# Designing a minibinder for a Tsukamurella DUF3885 protein

The target is a DUF3885 domain-containing protein from Tsukamurella: MRSQKAENVRSHTERASSKRDLAGIQRPTAADIAEFDAAWTRILGDTPLRAIDLRGVHNSRWVRLHSLPGSKRYADTEEEYAELLRRYFAVLDELRGDEEILTVVTCSFSFAMSPRPVRRSSLLTGLLPRPRYWRSVSEGEDEGEEQAWAHLYVHRVHRHAPALRELFRAVADERAFDVMVTDSAVSWVHHPYDGGSDLILATPAERDRVSELFAQWRSPWDHGL

The starting design is a helical minibinder of 91 residues: DFEDNLASLLVLFRRFMKEAEKEGEKEFTEEEIEVARTIYRIYRRNGNKISRDEMIEELAEELGISIDEAEEKLNQFLELAKSFIKSRLYR

A model of the two together, with the target as the first chain:
Amino acid sequence: MRSQKAENVRSHTERASSKRDLAGIQRPTAADIAEFDAAWTRILGDTPLRAIDLRGVHNSRWVRLHSLPGSKRYADTEEEYAELLRRYFAVLDELRGDEEILTVVTCSFSFAMSPRPVRRSSLLTGLLPRPRYWRSVSEGEDEGEEQAWAHLYVHRVHRHAPALRELFRAVADERAFDVMVTDSAVSWVHHPYDGGSDLILATPAERDRVSELFAQWRSPWDHGL
Amino acid sequence: DFEDNLASLLVLFRRFMKEAEKEGEKEFTEEEIEVARTIYRIYRRNGNKISRDEMIEELAEELGISIDEAEEKLNQFLELAKSFIKSRLYR
């Protein structure tokens, strides 16, 4: 019989390692953030940094995909949530290529005179522990005590991480906003939302390719919304 | 929950209200706007964190209404804000 002590030690180490591997979440290093920040600046510019602002600045590289058949906007049943999530992951799997670890950007807000980061929501803290703070940006044109800040955090998340699916579900339920998924080179940005997703591709040609590939999920209208 | 979402709702609601105003759209009654402003003020003066029960109590006091009426107005605002944000988010 194997000793309980040896099995407990090995099991403890394996559970800790397997727990991180099964959870699929790693804290980005400072080097990871520096490389991400440099890539973002090269590909998308110093601003904007918020998911909801990207379409307006990078319109020639933008495409919107709808979440549900017939361009239904919002899921009402678990079957519809399953389809919405299936589409989010199908798009993600196409864009990531061979990359297994994704870059996820989450956002928290505060009203304060200074851009100091605040505690993240208990939802985000539970789903994506150990973030690396990236940047804070002002929200709106208000000043002083009315000034709002968006605080951006970077995570490295395995494509199969259960937390990624739960985060997407939270997005669809409007329990999380301004979530982006991207790769280390910022060659694509996937901004899921409850009515679909916005994609920003590296070039207009890549946007056209992806738009054609997912033509069945595009808007029926000329403006693409 | 309430504490998890309120900051996001307030920030996004204010953003989209300003966008709607620039477009000349009237979305809400004056009462709805006053309740929203009151919730915003209460949230800010409590340091970006407040429990649901605390918000209801302060809202009741600020508006001069009963606790039950304040809870109803809070629920109405939350539903209205989520619906409005949903309608605006990807226009």

The site combines the target's aromatic F109, F111 and F177 with charged residues such as R50, D53 and an acidic loop running from E139 to E146. The binder lays helix 1 across this surface, brings helix 2 against target F111, and reaches target Y74 and Y193 with helix 4.

All structures and effects here are computed rather than measured, each outcome reflecting how a structure prediction rates the interface. Every candidate is built on and compared with the baseline, the best design so far, and changes always refer to the binder.

## The aromatic contacts of helices 2 and 4

What does Y40I/Y90F do? Binder Y40 rests on target F111 and hydrogen bonds to the E146 backbone, while binder Y90 lies against target Y193 and bonds through its backbone to R64.

Prediction: Binding is greatly improved, and the candidate becomes the baseline. I40 keeps the F111 contact without the hydrogen bond, and F90 adds target H66, R73 and G195 to its existing partners. Better nonpolar packing is a plausible reason, though neither change is tested alone.

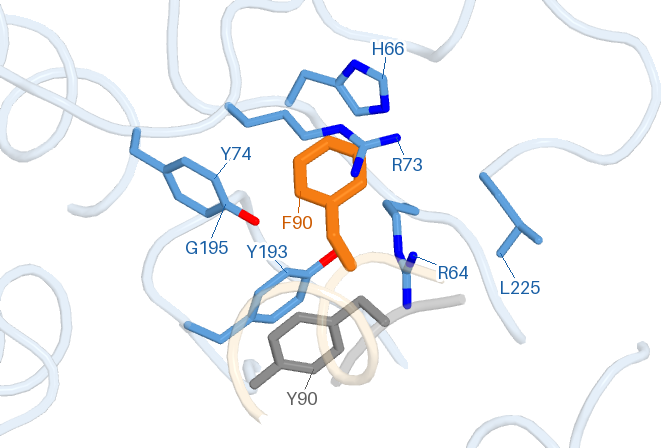
Y90F is shown with target R64, H66, R73, Y193 and G195, with the old side chain in gray, the new one in orange and target residues in blue. Dashes in these pictures mark polar contacts in a single prediction; a bond that most other predictions lack is treated as absent in the text.

## Helix 1 beside target R50 and D53

Binder L12 sits against target F177. What follows from L12N?

Prediction: The change is predicted to improve binding and is carried forward. N12 still touches F177 and now hydrogen bonds to target R50, while binder I85 and L89 gain contacts with target F177 and I52, respectively. An amide probably suits a spot that borders both a ring and a charge.

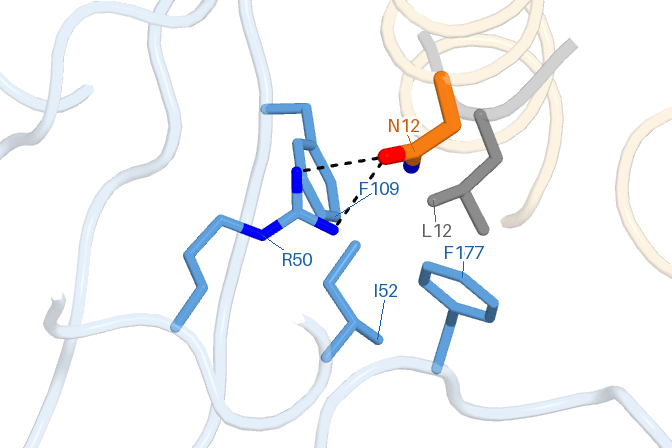
L12N is shown with target R50, I52, F109 and F177.

Binder R15 forms salt bridges with target D53 and E139, but lies near the like charge of R50. How does R15I fare?

Prediction: Predicted binding is greatly reduced, so the baseline stands. I15 touches E139, but both salt bridges are gone. Leaving these acids without a polar partner likely costs more than relieving the repulsion gains.

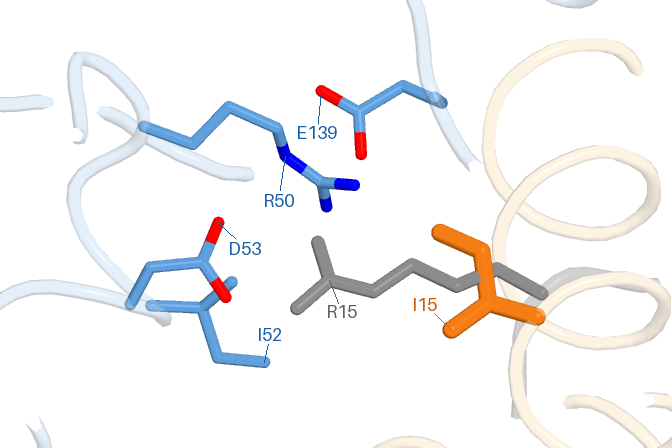
R15I appears beside target R50, I52, D53 and E139.

What about N12Q/R15Q, which alters the binder's partners for target R50 and F177 and for target D53 and E139?

Prediction: The pair is predicted to impair binding and is dropped. Q12 retains the R50 hydrogen bond and shifts from F177 to target F109, while Q15 only grazes target E139 and G140. The lost salt bridges are a likely cause, although the shift at position 12 may contribute.

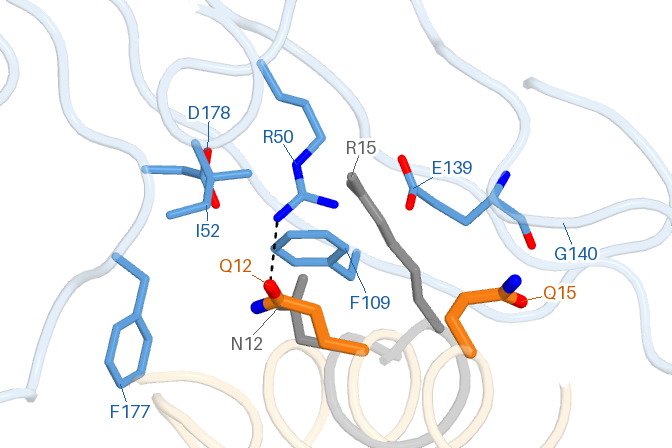
N12Q/R15Q is drawn with target R50, F109, E139, G140 and F177.

## Around the aromatic patch and its charged neighbors

Binder S8 touches target F109, and binder K49 sits near the like charge of target R119. What comes of S8A/K49Y?

Prediction: Predicted binding is essentially unchanged, and neither change is kept. A8 reaches target F177 as well as F109, while Y49 finds no lasting partner. The serine hydroxyl appears dispensable.

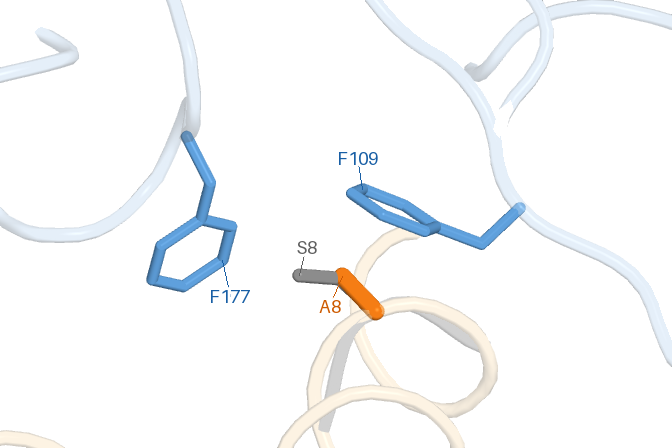
S8A is shown with target F109 and F177.

And K49Y alone, replacing that lysine near target R119?

Prediction: The change is predicted to be neutral, and K49 stays. This time the tyrosine lies against R119, which suggests that neither this contact nor the former repulsion matters much.

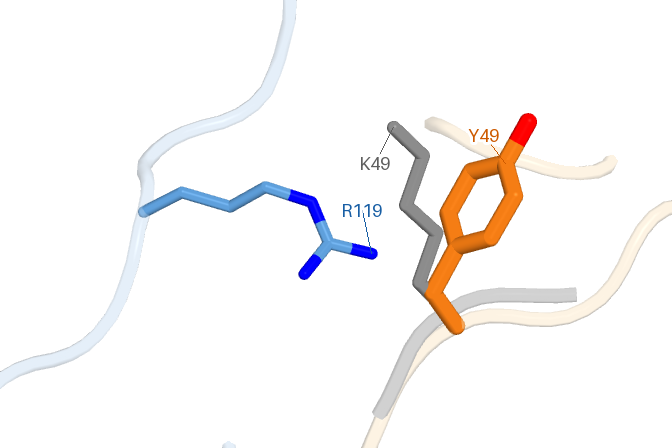
K49Y appears beside target R119.

Binder R37 makes only glancing contact with target E145. What is the effect of R37H?

Prediction: Computed binding is about the same, so the baseline holds. H37 has no steady target contact, and a salt bridge appears between binder R14 and target E146. The arginine at 37 probably contributes little.

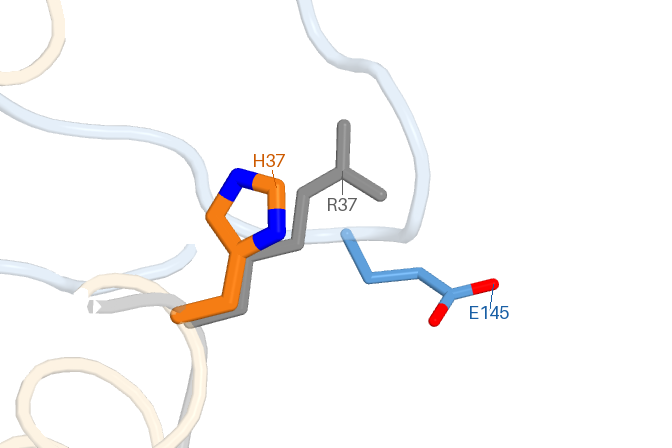
R37H is drawn with target E145.

Binder N5 just brushes target E174 and R175. What happens with N5K?

Prediction: The effect is expected to be neutral, and the change is left behind. K5 lies against R175, and binder K82 gains a salt bridge to E174. Exposed salt bridges often add little because water competes for both partners, which may apply here.

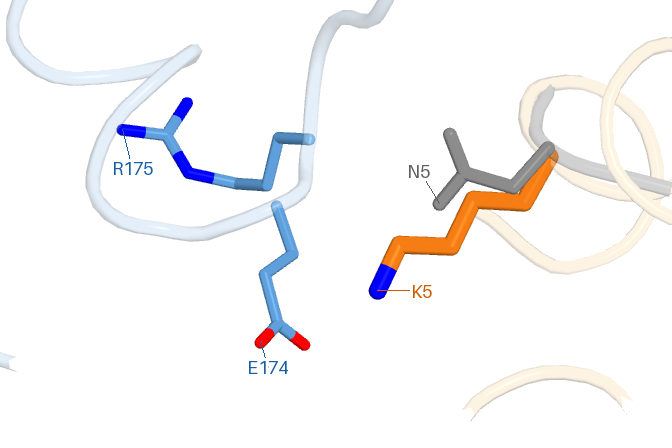
N5K is shown with target E174 and R175.

Binder K86 touches target Y74 and forms salt bridges with E174 and D194. How does K86F compare?

Prediction: Predicted binding is about level, and the baseline keeps K86. F86 instead rests against target R73 and D194, while binder R14 and R44 gain contacts in the acidic loop. Either these compensate or the lysine's bridges are worth little.

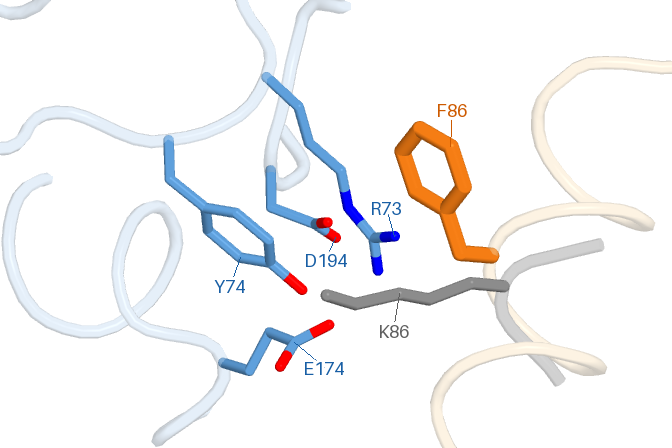
K86F appears among target R73, Y74, E174 and D194.

## Along the acidic loop and across to helix 4

What results from R15H/K22R/R44A/F90Y? In the baseline, R15 pairs with target D53 and E139, K22 has no steady partner, R44 lies against target F111 and E146, and F90 meets target R73, Y193 and G195.

Prediction: The combination is predicted to be beneficial and becomes the baseline. H15 hydrogen bonds to D53 and E139 and touches target I52. R22 remains unengaged, A44 preserves the contacts of R44, and Y90 adds target Y74 and a hydrogen bond to the G195 backbone. Binder R14 also engages the acidic loop more fully while leaving F111.

A mostly uncharged histidine may satisfy the acids without repelling target R50, but no single change can be given the credit.

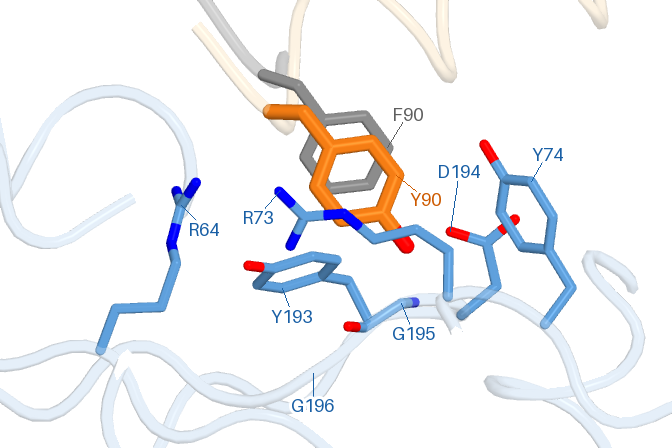
F90Y is shown with target R73, Y74, Y193 and G195.

Binder N12 bonds to target R50 and touches F109 and F177, while binder K18 forms a salt bridge with target E145. What does N12L/K18L do?

Prediction: Predicted binding is reduced, and the pair is discarded. L12 contacts target I52 and F177 but cannot bond to R50, and L18 scarcely reaches target G140. The result fits the earlier preference for asparagine at 12, though the lost salt bridge may also count.

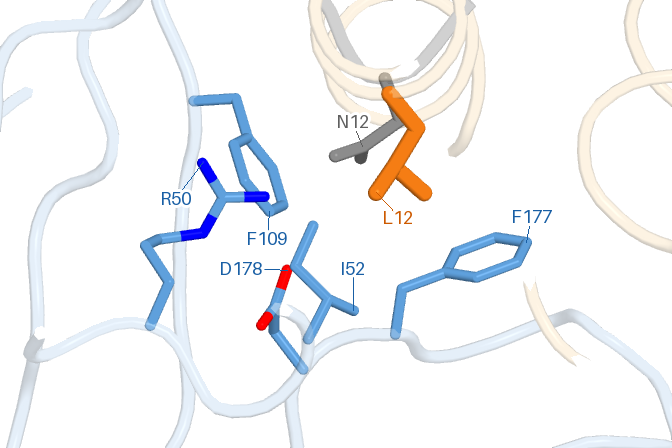
N12L is drawn with target R50, I52, F109 and F177.

## Helix 1 near target F109 and S122, and the tip of helix 4

Binder D4 touches target S121 and hydrogen bonds to S122 and the L123 backbone. Where does D4V lead?

Prediction: Modelled binding hardly moves, and D4 is retained. V4 keeps only the S121 contact, but binder D1 takes up hydrogen bonding to S122, possibly covering the loss.

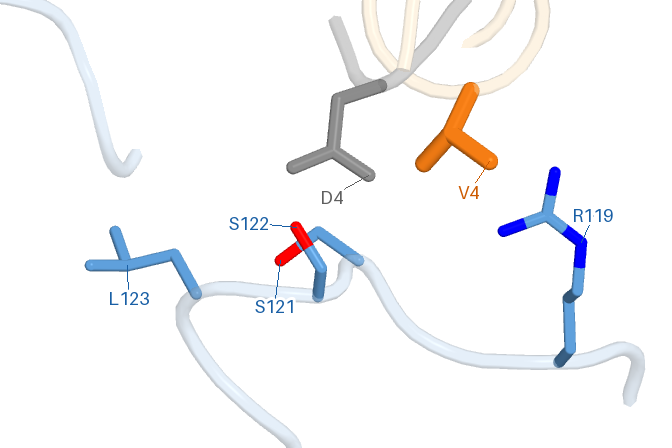
D4V appears beside target R119, S121, S122 and L123.

Binder A7 sits on target F109, and the backbone of binder R91 bonds to target R55. What about A7Q/R91G?

Prediction: The pair is predicted to be deleterious and is not adopted. Q7 still touches F109 and adds a hydrogen bond to its backbone, whereas G91 loses R55 and merely skims target L225. Crowding at 7 or a looser terminus could be responsible, but the contacts do not settle it.

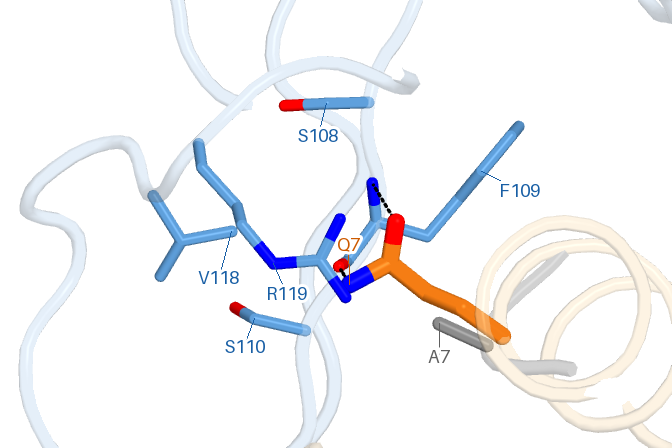
A7Q is shown with target S108, F109, S110, V118 and R119.

How does K86V fare, replacing the lysine that meets target Y74, E174 and D194?

Prediction: Predicted binding is effectively unchanged, as is the baseline. V86 makes only faint contact with those residues and target R73. Since phenylalanine is also tolerated, the salt bridges here seem dispensable.

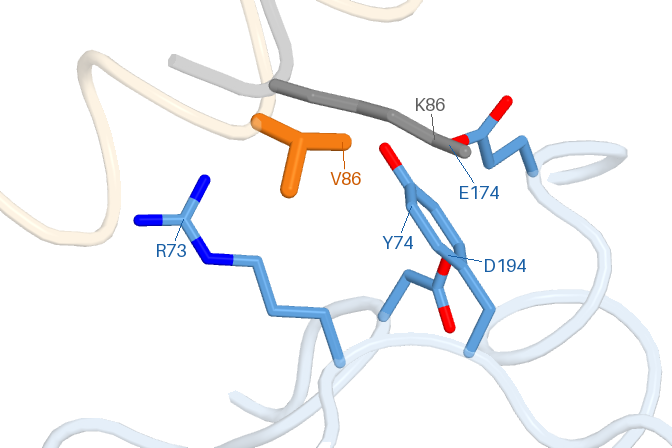
K86V is drawn with target R73, Y74, E174 and D194.

What happens with A7G/N12L, given that binder A7 rests on target F109 and binder N12 engages target R50, F109 and F177?

Prediction: The pair is predicted to impair binding severely and is rejected. G7 all but loses F109, and L12 again contacts target I52 and F177 without the R50 bond. Binder R14 and K18 also lose contacts in the acidic loop. The drop is larger than with N12L/K18L, so glycine may add a cost by removing a methyl group and loosening the helix, though it is not tested alone.

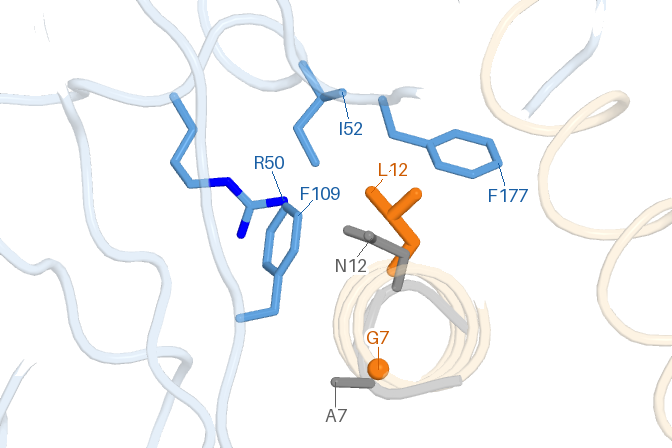
A7G/N12L appears with target R50, I52, F109 and F177.

Binder Y90 lies among target R73, Y74 and Y193 and bonds to the G195 backbone. What is the effect of Y90T?

Prediction: The change is predicted to be neutral, and Y90 stays. T90 touches R73 and G195 and hydrogen bonds to R73, so an aromatic ring seems optional here.

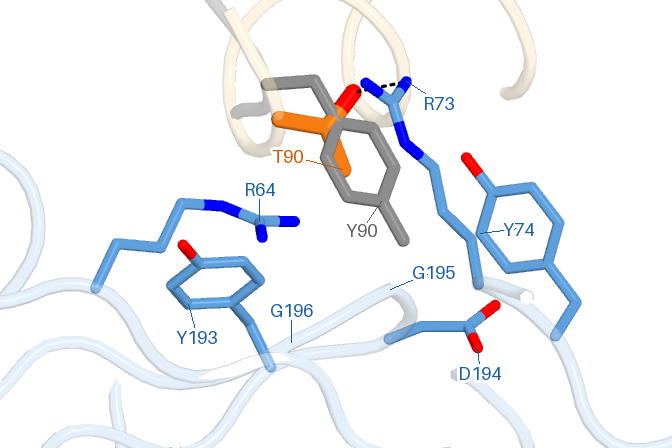
Y90T is shown with target R73, Y74, Y193 and G195.

## The whole interface

The best design carries L12N/R15H/K22R/Y40I/R44A, with position 90 back at tyrosine. Its interface is modelled with confidence, and its predicted binding is greatly improved over the start.

Its sequence is: DFEDNLASLLVNFRHFMKEAEREGEKEFTEEEIEVARTIIRIYARNGNKISRDEMIEELAEELGISIDEAEEKLNQFLELAKSFIKSRLYR

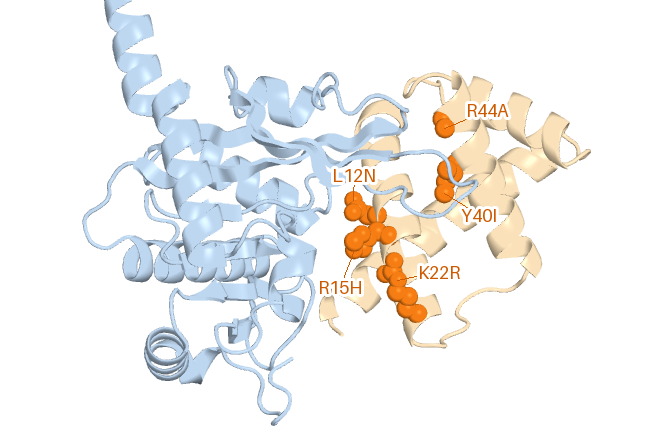
The final complex shows the target in pale blue, the binder in pale orange and side chains that differ from the start as orange spheres.

The predictions favor a binder that covers the target's aromatic residues with mostly nonpolar side chains. Binder A7, S8 and V11 meet target F109; binder L10, V11, I40, Y43 and A44 surround target F111; and binder I85 and L89 meet target F177. Alanine is the best-supported choice at 7. Isoleucine is favored at 40, and the tolerance of position 90 hints, without proving, that Y40I drives the large early gain.

Beside that patch, the predictions favor polar side chains: asparagine at binder position 12 for target R50, and a residue at 15 that engages both target D53 and E139, as histidine and arginine do. Binder R14 and K18 pair with the acidic loop, although neither is tested alone.

The choices to avoid are leucine at 12, isoleucine at 15 and, on the evidence of paired changes only, glutamine at 15 and glycine or glutamine at 7. Binder positions 4, 5, 8, 37, 49, 86 and 90 accept the changes tried with little predicted effect, so a visible contact is not always one the design depends on.